The starting design is a 122-residue nanobody that does not settle into any reliable pose on its target, a ribosomal protein eL8/eL30/eS12/Gadd45 domain-containing protein from Erysipelotrichales. Everything said here about structures and binding comes from computational prediction, not from measurement.

Target sequence: MLNKQIYNTLGLAVRAKCLVTGESVLVGIRNKSIKLVIIANDASENTKKRMINKCNYYQVEYILFSDSDSLSQAIGKSNRMAIGITEKGFANKLINSLRGLSDGKEEQKEISEYKESEQLK

Starting nanobody: QVQLVESGGGVVQPGRSLRLSCAASGFTLSNRYIGWYRQAPGKQRELVASIDTVLGETNYADSVKGRFTISRDNSKNTMYLQMNSLKPEDTAVYYCATRRLWLLKNSEFSHWGQGTQVTVSS

Backbone model:
Amino acid sequence: MLNKQIYNTLGLAVRAKCLVTGESVLVGIRNKSIKLVIIANDASENTKKRMINKCNYYQVEYILFSDSDSLSQAIGKSNRMAIGITEKGFANKLINSLRGLSDGKEEQKEISEYKESEQLK
Amino acid sequence: QVQLVESGGGVVQPGRSLRLSCAASGFTLSNRYIGWYRQAPGKQRELVASIDTVLGETNYADSVKGRFTISRDNSKNTMYLQMNSLKPEDTAVYYCATRRLWLLKNSEFSHWGQGTQVTVSS
């Protein structure tokens, strides 16, 4: 499952020292060392606004994904609402996996019509 | 089933008001970027108003600034466009659209409504 693959990749990123959390996320956004910020869907509105505003200002990619408990567990921490990926390889792998989760909603109607036409053949 | 349905269009005289609605079904409008677009005959579709549902930030085309207001009601999973002081130049088919809030800045809108006609004439 794509979710399982994402959490495994986060674990690998931690072991490779390519992941930051806590205060280091804001520092890494400002100095552009972070290539992807992952924000928990259940982060407070204030936390989401702050992170997204910083990412937009410094042009750092971000995504809303998962929840605080699951993200924290995957990285061996607790109470983490946001994490930063500092290495392009890990960031690109995560972005590709996360696009797979998101893209189905975008084209769901057109995909259903396409699949119906393919079945008739 | 994922759907956006516009309503509230019609024919009105210049200077009057209309309120467009865009109801979402099959998904929630939370954590999304949502917009109203319009297309007049012979013209390209243009952004009229948009809202970032996390930041609460709104944007308006210069041609409608001060006259149009985008808003939403989370309890009804519905977005609105209040259009005041309507002009003949506002005549167009109005579409609501949404995309996921952000992986890459230039993501295309994923869902579009069928459109509702707004005609401003005397």

Residues are numbered sequentially along each chain, not by an antibody scheme.

## Variant 1: R100N

In the R100N variant, predicted recognition of the target is poorer. The mutation replaces a long, positively charged side chain in CDR3 with a short, neutral amide. Neither version has a dependable pose, so no particular contact can be blamed, and the starting design remains the running best.

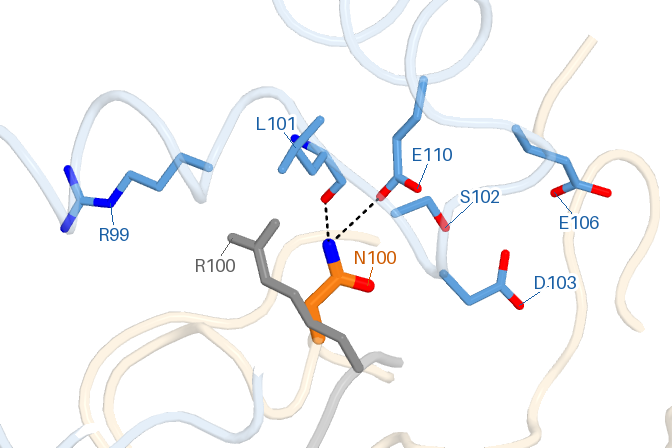
R100N, with the old side chain in gray, the new one in orange, and target residues including R99, L101, S102 and D103 in blue. Here and below, any dashes link polar atoms that lie close in one sampled model; the text goes by what most predictions agree on, which may be fewer bonds.

## Variant 2: L103Q

Here's what L103Q does to this binder: it lowers predicted affinity. Glutamine puts a polar group where CDR3 has a hydrophobic one. That may remove a useful packing surface, but with both poses uncertain this is only a guess. Leucine stays.

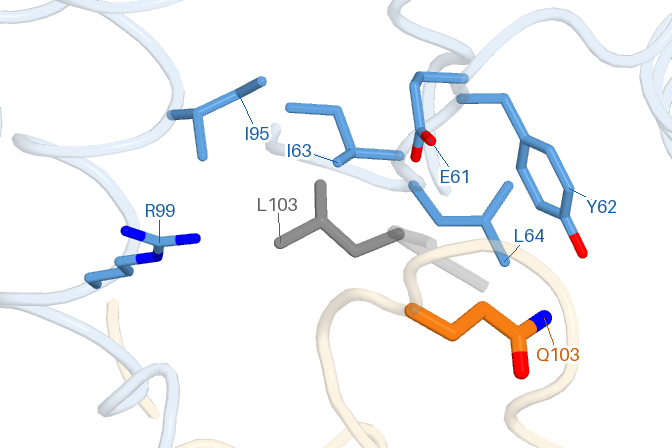
L103Q, shown with target residues including E61, Y62, I63 and L64.

## Variant 3: S110A

Following S110A, the modelled complex shows impaired binding. The mutation removes a hydroxyl near the end of CDR3. Again there is no trustworthy pose to explain the loss, and the starting design is kept.

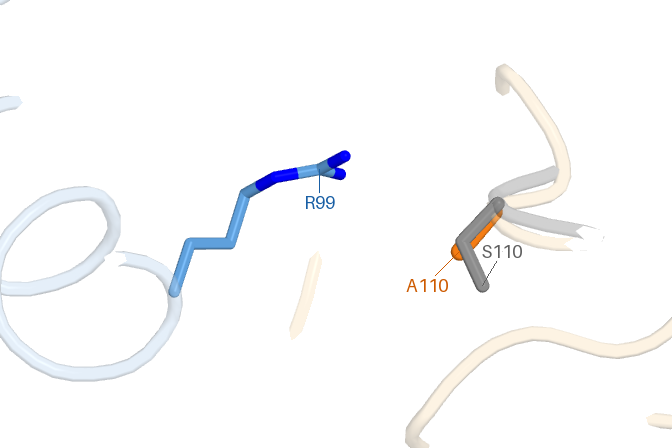
S110A beside target R99, with the old binder laid onto the new pose.

## Variant 4: W102M

The W102M variant is predicted to recognize the target better. The nanobody now takes a defined pose, in which M102 of CDR3 rests against target E61, I63 and R99.

Target I63 lies in a strand, with E61 in the loop leading into it. Methionine is slimmer and more flexible than tryptophan, so it may fit this surface where a rigid double ring cannot. The variant becomes the running best.

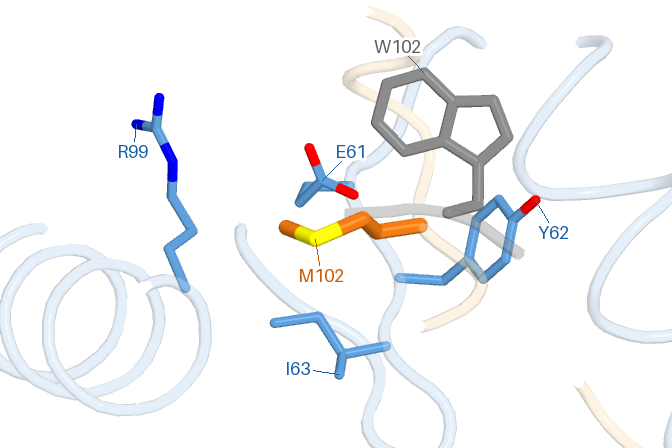
W102M with target E61, Y62, I63 and R99.

## Variant 5: M102L

M102L sharply lowers this binder's predicted affinity. The defined pose disappears, and with it the packing against target E61, I63 and R99.

Leucine is hydrophobic and about the size of methionine, but it is branched. Since tryptophan also does worse here, the likely requirement is a flexible, unbranched chain, and hydrophobicity alone is not enough. M102 is retained.

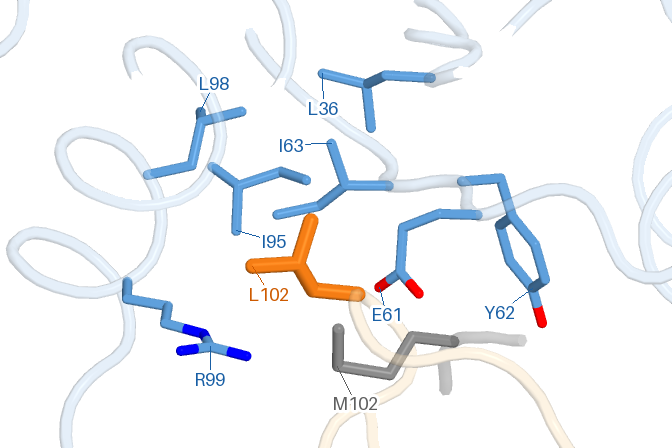
M102L with target residues including E61, I63, I95 and R99.

## Variant 6: L104S

Following L104S, the complex shows improved binding in the prediction. In CDR3, L104 makes a backbone hydrogen bond to target E61 and leans on target R99. Serine keeps the hydrogen bond and gives up the packing.

Losing a contact need not be costly. Near two charged residues, a small polar side chain may simply be more suitable than a greasy one. L104S joins W102M in the running best.

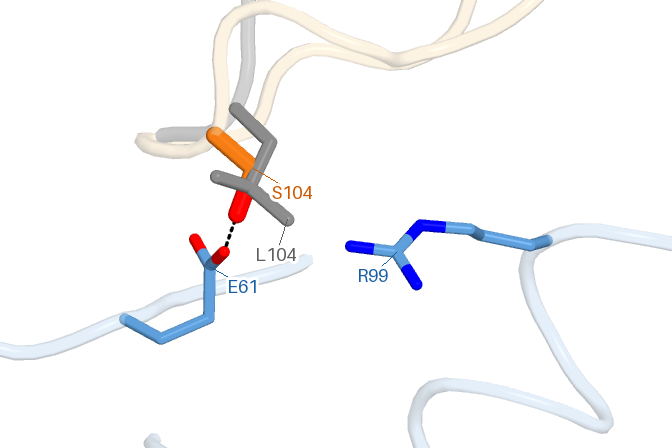
L104S with target E61 and R99.

## Variant 7: V54Q

In the V54Q variant, computed recognition is far poorer. V54 in CDR2 sits against K48, K49 and I52 on a target helix, whereas the glutamine version has no reliable pose.

Although lysines end in a charge, their stems are hydrocarbon, and together with an isoleucine they can form a nonpolar patch. Compact valine plausibly suits that patch better than a longer, polar side chain. V54 stays.

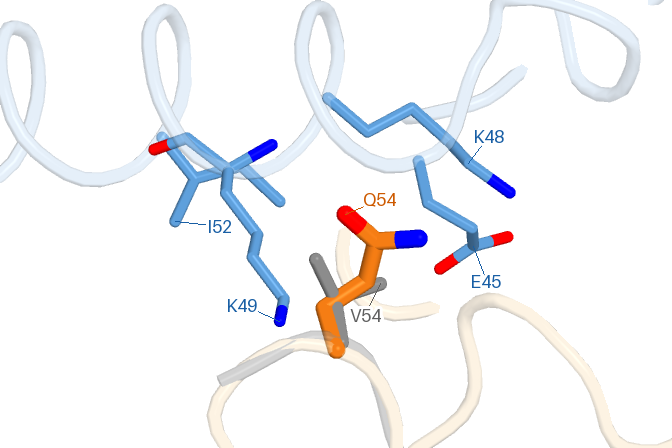
V54Q laid onto the earlier design's pose, with target E45, K48, K49 and I52.

## Variant 8: Y33I, D52N, S107A and S110T

Here's what Y33I, D52N, S107A and S110T do together: they raise predicted affinity. Binder positions 33 in CDR1, 52 in CDR2 and 107 in CDR3 make no consistent contact with the target before or after. At position 110, serine lies against target D103, while threonine lies against neighbouring S102.

That small change does not clearly explain the gain, which could also come indirectly from loop shape or the removal of a negative charge. No single mutation can take the credit, and all four pass into the running best.

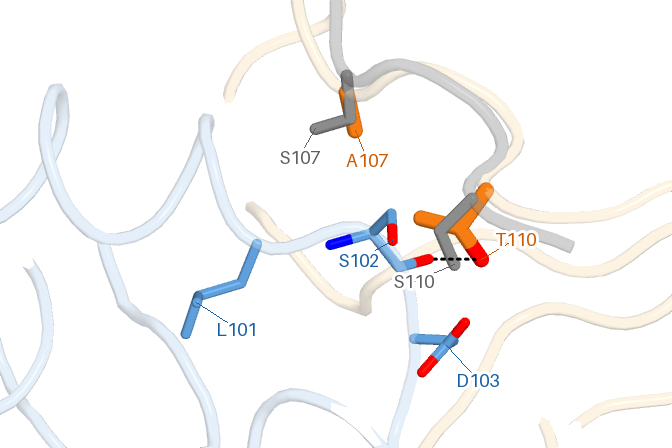
S110T and S107A with target L101, S102 and D103.

## Variant 9: R32E, V54M, L103H and S104R

Following R32E, V54M, L103H and S104R, the modelled complex shows severely impaired binding and loses its defined pose. In the running best, R32 of CDR1 only grazes target D103 and G104, and V54 covers the helix patch. Binder L103 nestles against target N56, Q59, V60, E61 and Y62, with a backbone hydrogen bond to E61. Binder S104 by now bonds to E61 through both backbone and side chain.

The mutations thus reverse a charge, lengthen a compact side chain, make a well-packed one polar and replace a small hydroxyl group with a bulky cation. Any of these could be responsible, and none is kept.

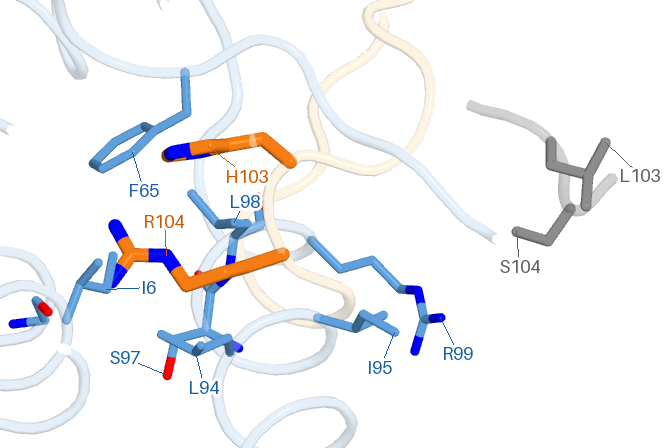
L103H and S104R laid onto the earlier design's pose, with target residues including F65, I95, L98 and R99.

## Variant 10: N31D

In the N31D variant, predicted recognition is much poorer. N31 in CDR1 hydrogen-bonds to the backbone and side chain of target N41 and to target K48, and it touches target L64. Aspartate keeps the L64 contact and forms a salt bridge with K48, but it loses the bonds to N41 and sits near the like charge of target E45. The pose shifts, and binder L101 comes off target L64.

Asparagine's amide can donate hydrogen bonds, which aspartate's carboxylate cannot. The new salt bridge apparently fails to repay that loss and the repulsion, so N31 stays.

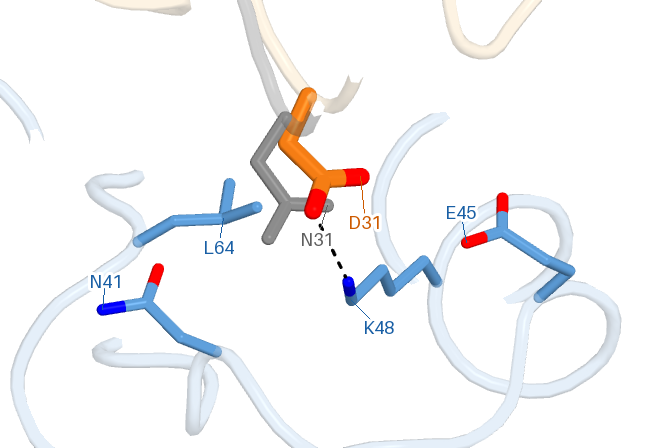
N31D with target N41, E45, K48 and L64.

## Variant 11: T110S

T110S leaves this binder's predicted affinity about the same. Restoring serine trades packing against target S102 for a hydrogen bond to target D103, and binder H111 gains a bond to D103 too.

Extra hydrogen bonds may bring little when they only replace bonds to water. The result also suggests that S110T was not the main source of the gain in variant 8. The running best keeps T110.

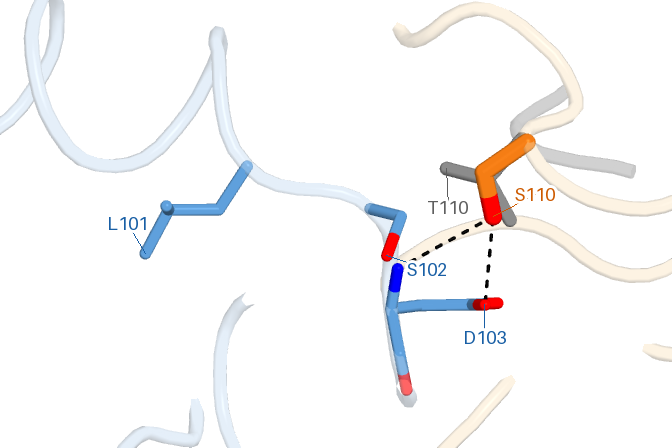
T110S with target L101, S102 and D103.

## Variant 12: G26S

Following G26S, computed binding is essentially unchanged. G26 in CDR1 just brushes target K105, and serine makes no lasting contact. The position seems too peripheral for this small change to matter, and glycine is kept.

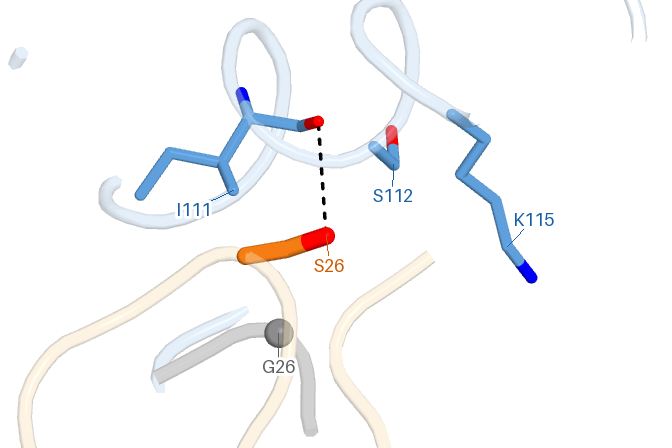
G26S with target I111, S112 and K115.

## Variant 13: L101F

The L101F variant is expected to recognize the target far less well. Binder L101 in CDR3 packs against L64 on the target strand, and with phenylalanine no dependable pose remains. Both side chains are hydrophobic, so the likely trouble is that the larger, flat ring does not fit. Leucine is retained.

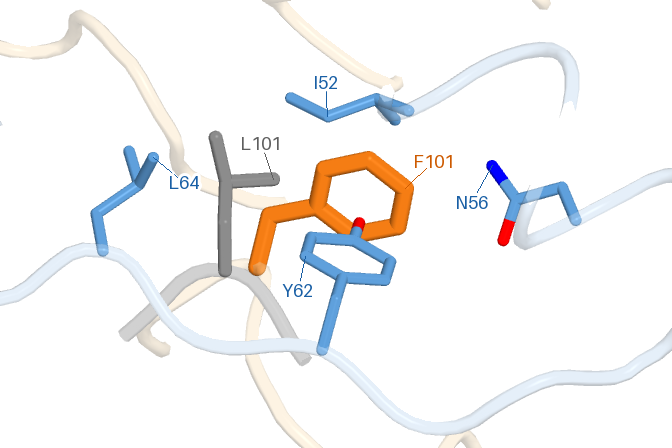
L101F with target I52, N56, Y62 and L64.

## Variant 14: T110V

Here's what T110V does to this binder: it raises predicted affinity. Valine has nearly the shape of threonine, with a methyl in place of the hydroxyl. The contact with target S102 is lost, V110 finds no steady partner, and the pose shifts.

Direct contacts do not explain the gain. Valine may help CDR3 adopt a favorable shape. Simply dropping the hydroxyl is a doubtful explanation, since alanine does worse than serine in the starting design. This variant becomes the running best.

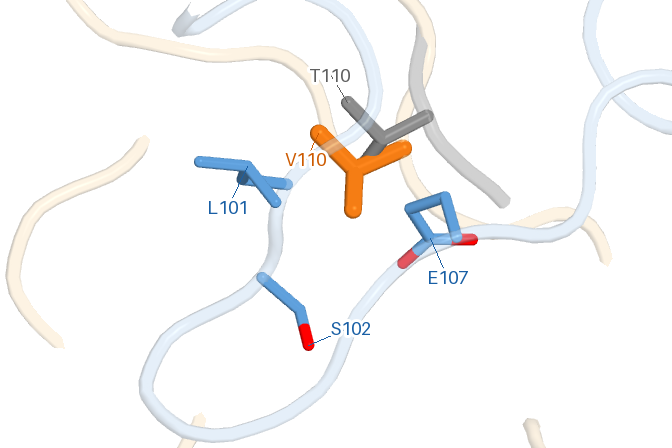
T110V with target L101, S102 and E107, the old binder laid onto the new pose.

## Variant 15: N31D alongside V110

Following N31D in the new running best, modelled binding is again severely impaired. Binder N31 still bonds to target N41 and K48 and touches L64, and this time aspartate leaves no reliable pose. The same loss in two backgrounds strengthens the case for the neutral amide, which stays.

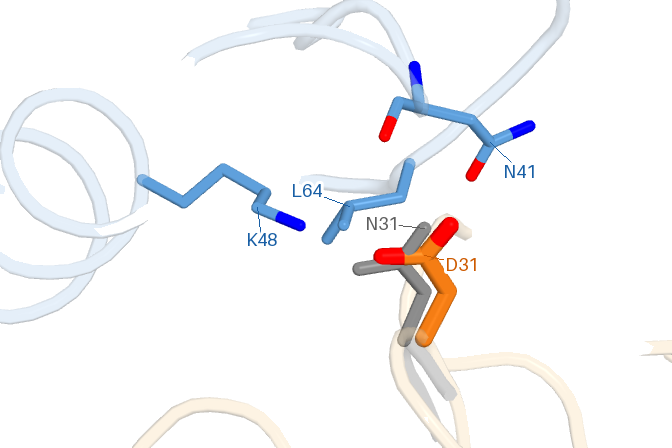
N31D laid onto the earlier design's pose, with target N41, K48 and L64.

## Variant 16: R100E

In the R100E variant, predicted recognition is far poorer. Binder R100 lies along target I63 and hydrogen-bonds to the backbone of target L98 and L101. Glutamate only touches target S102, and the salt bridge that binder R32 now makes with target D103 is lost as well.

Arginine can donate hydrogen bonds to backbone carbonyls where the target helix ends. Glutamate is shorter, oppositely charged and unable to donate them. A need for reach and positive charge would also fit the earlier result for R100N. The mutation is not kept.

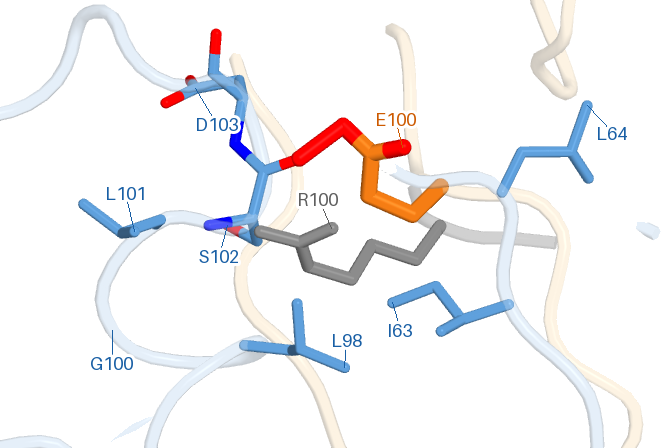
R100E with target residues including I63, L98, L101, S102 and D103.

## The resulting design

The best design overall is variant 14, which carries Y33I, D52N, W102M, L104S, S107A and S110V relative to the start. Its predicted binding is far better than the starting design's, though the interface is modelled with only moderate confidence.

Final nanobody: QVQLVESGGGVVQPGRSLRLSCAASGFTLSNRIIGWYRQAPGKQRELVASINTVLGETNYADSVKGRFTISRDNSKNTMYLQMNSLKPEDTAVYYCATRRLMLSKNAEFVHWGQGTQVTVSS

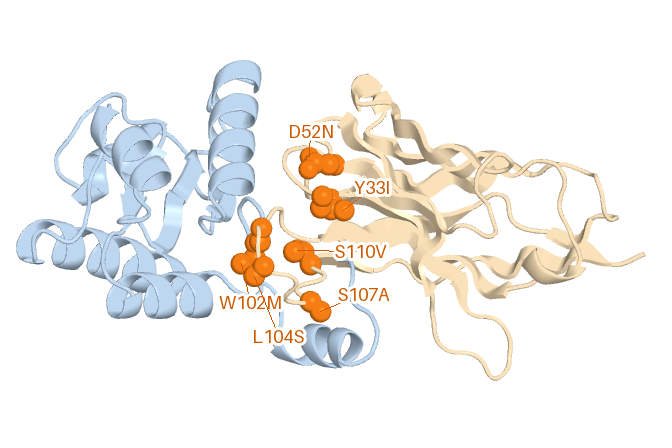
The whole final complex, with the target in pale blue, the binder in pale orange and the side chains that differ from the start as orange spheres.

## What this target wants

The predictions favor a CDR3 that lies along target residues 59 to 64 with closely fitting side chains. Binder L101 meets target L64, flexible M102 meets E61 and I63, and L103 covers Q59 through Y62. Small, polar S104 hydrogen-bonds to target E61, while long, positive R100 reaches the backbone of target L98 and L101.

In CDR1, they favor a neutral amide at position 31, facing target N41 and K48. In CDR2, aliphatic V54 and L55 rest on the target helix around K49 and I52. Salt bridges join binder R32 to target D103 and binder E108 to target R99. Binder I33 and R99 also touch target L120, and framework W112 touches target Y114, though no variant tests these outer contacts in isolation. Valine is preferred at binder position 110 despite having no steady contact.

The predictions disfavor negative charge at binder positions 31 and 100, asparagine at 100, phenylalanine at 101, leucine or tryptophan at 102, and glutamine at 54 or 103. Along the target strand, the shape of a hydrophobic side chain appears to matter enough that even a conservative swap can be costly.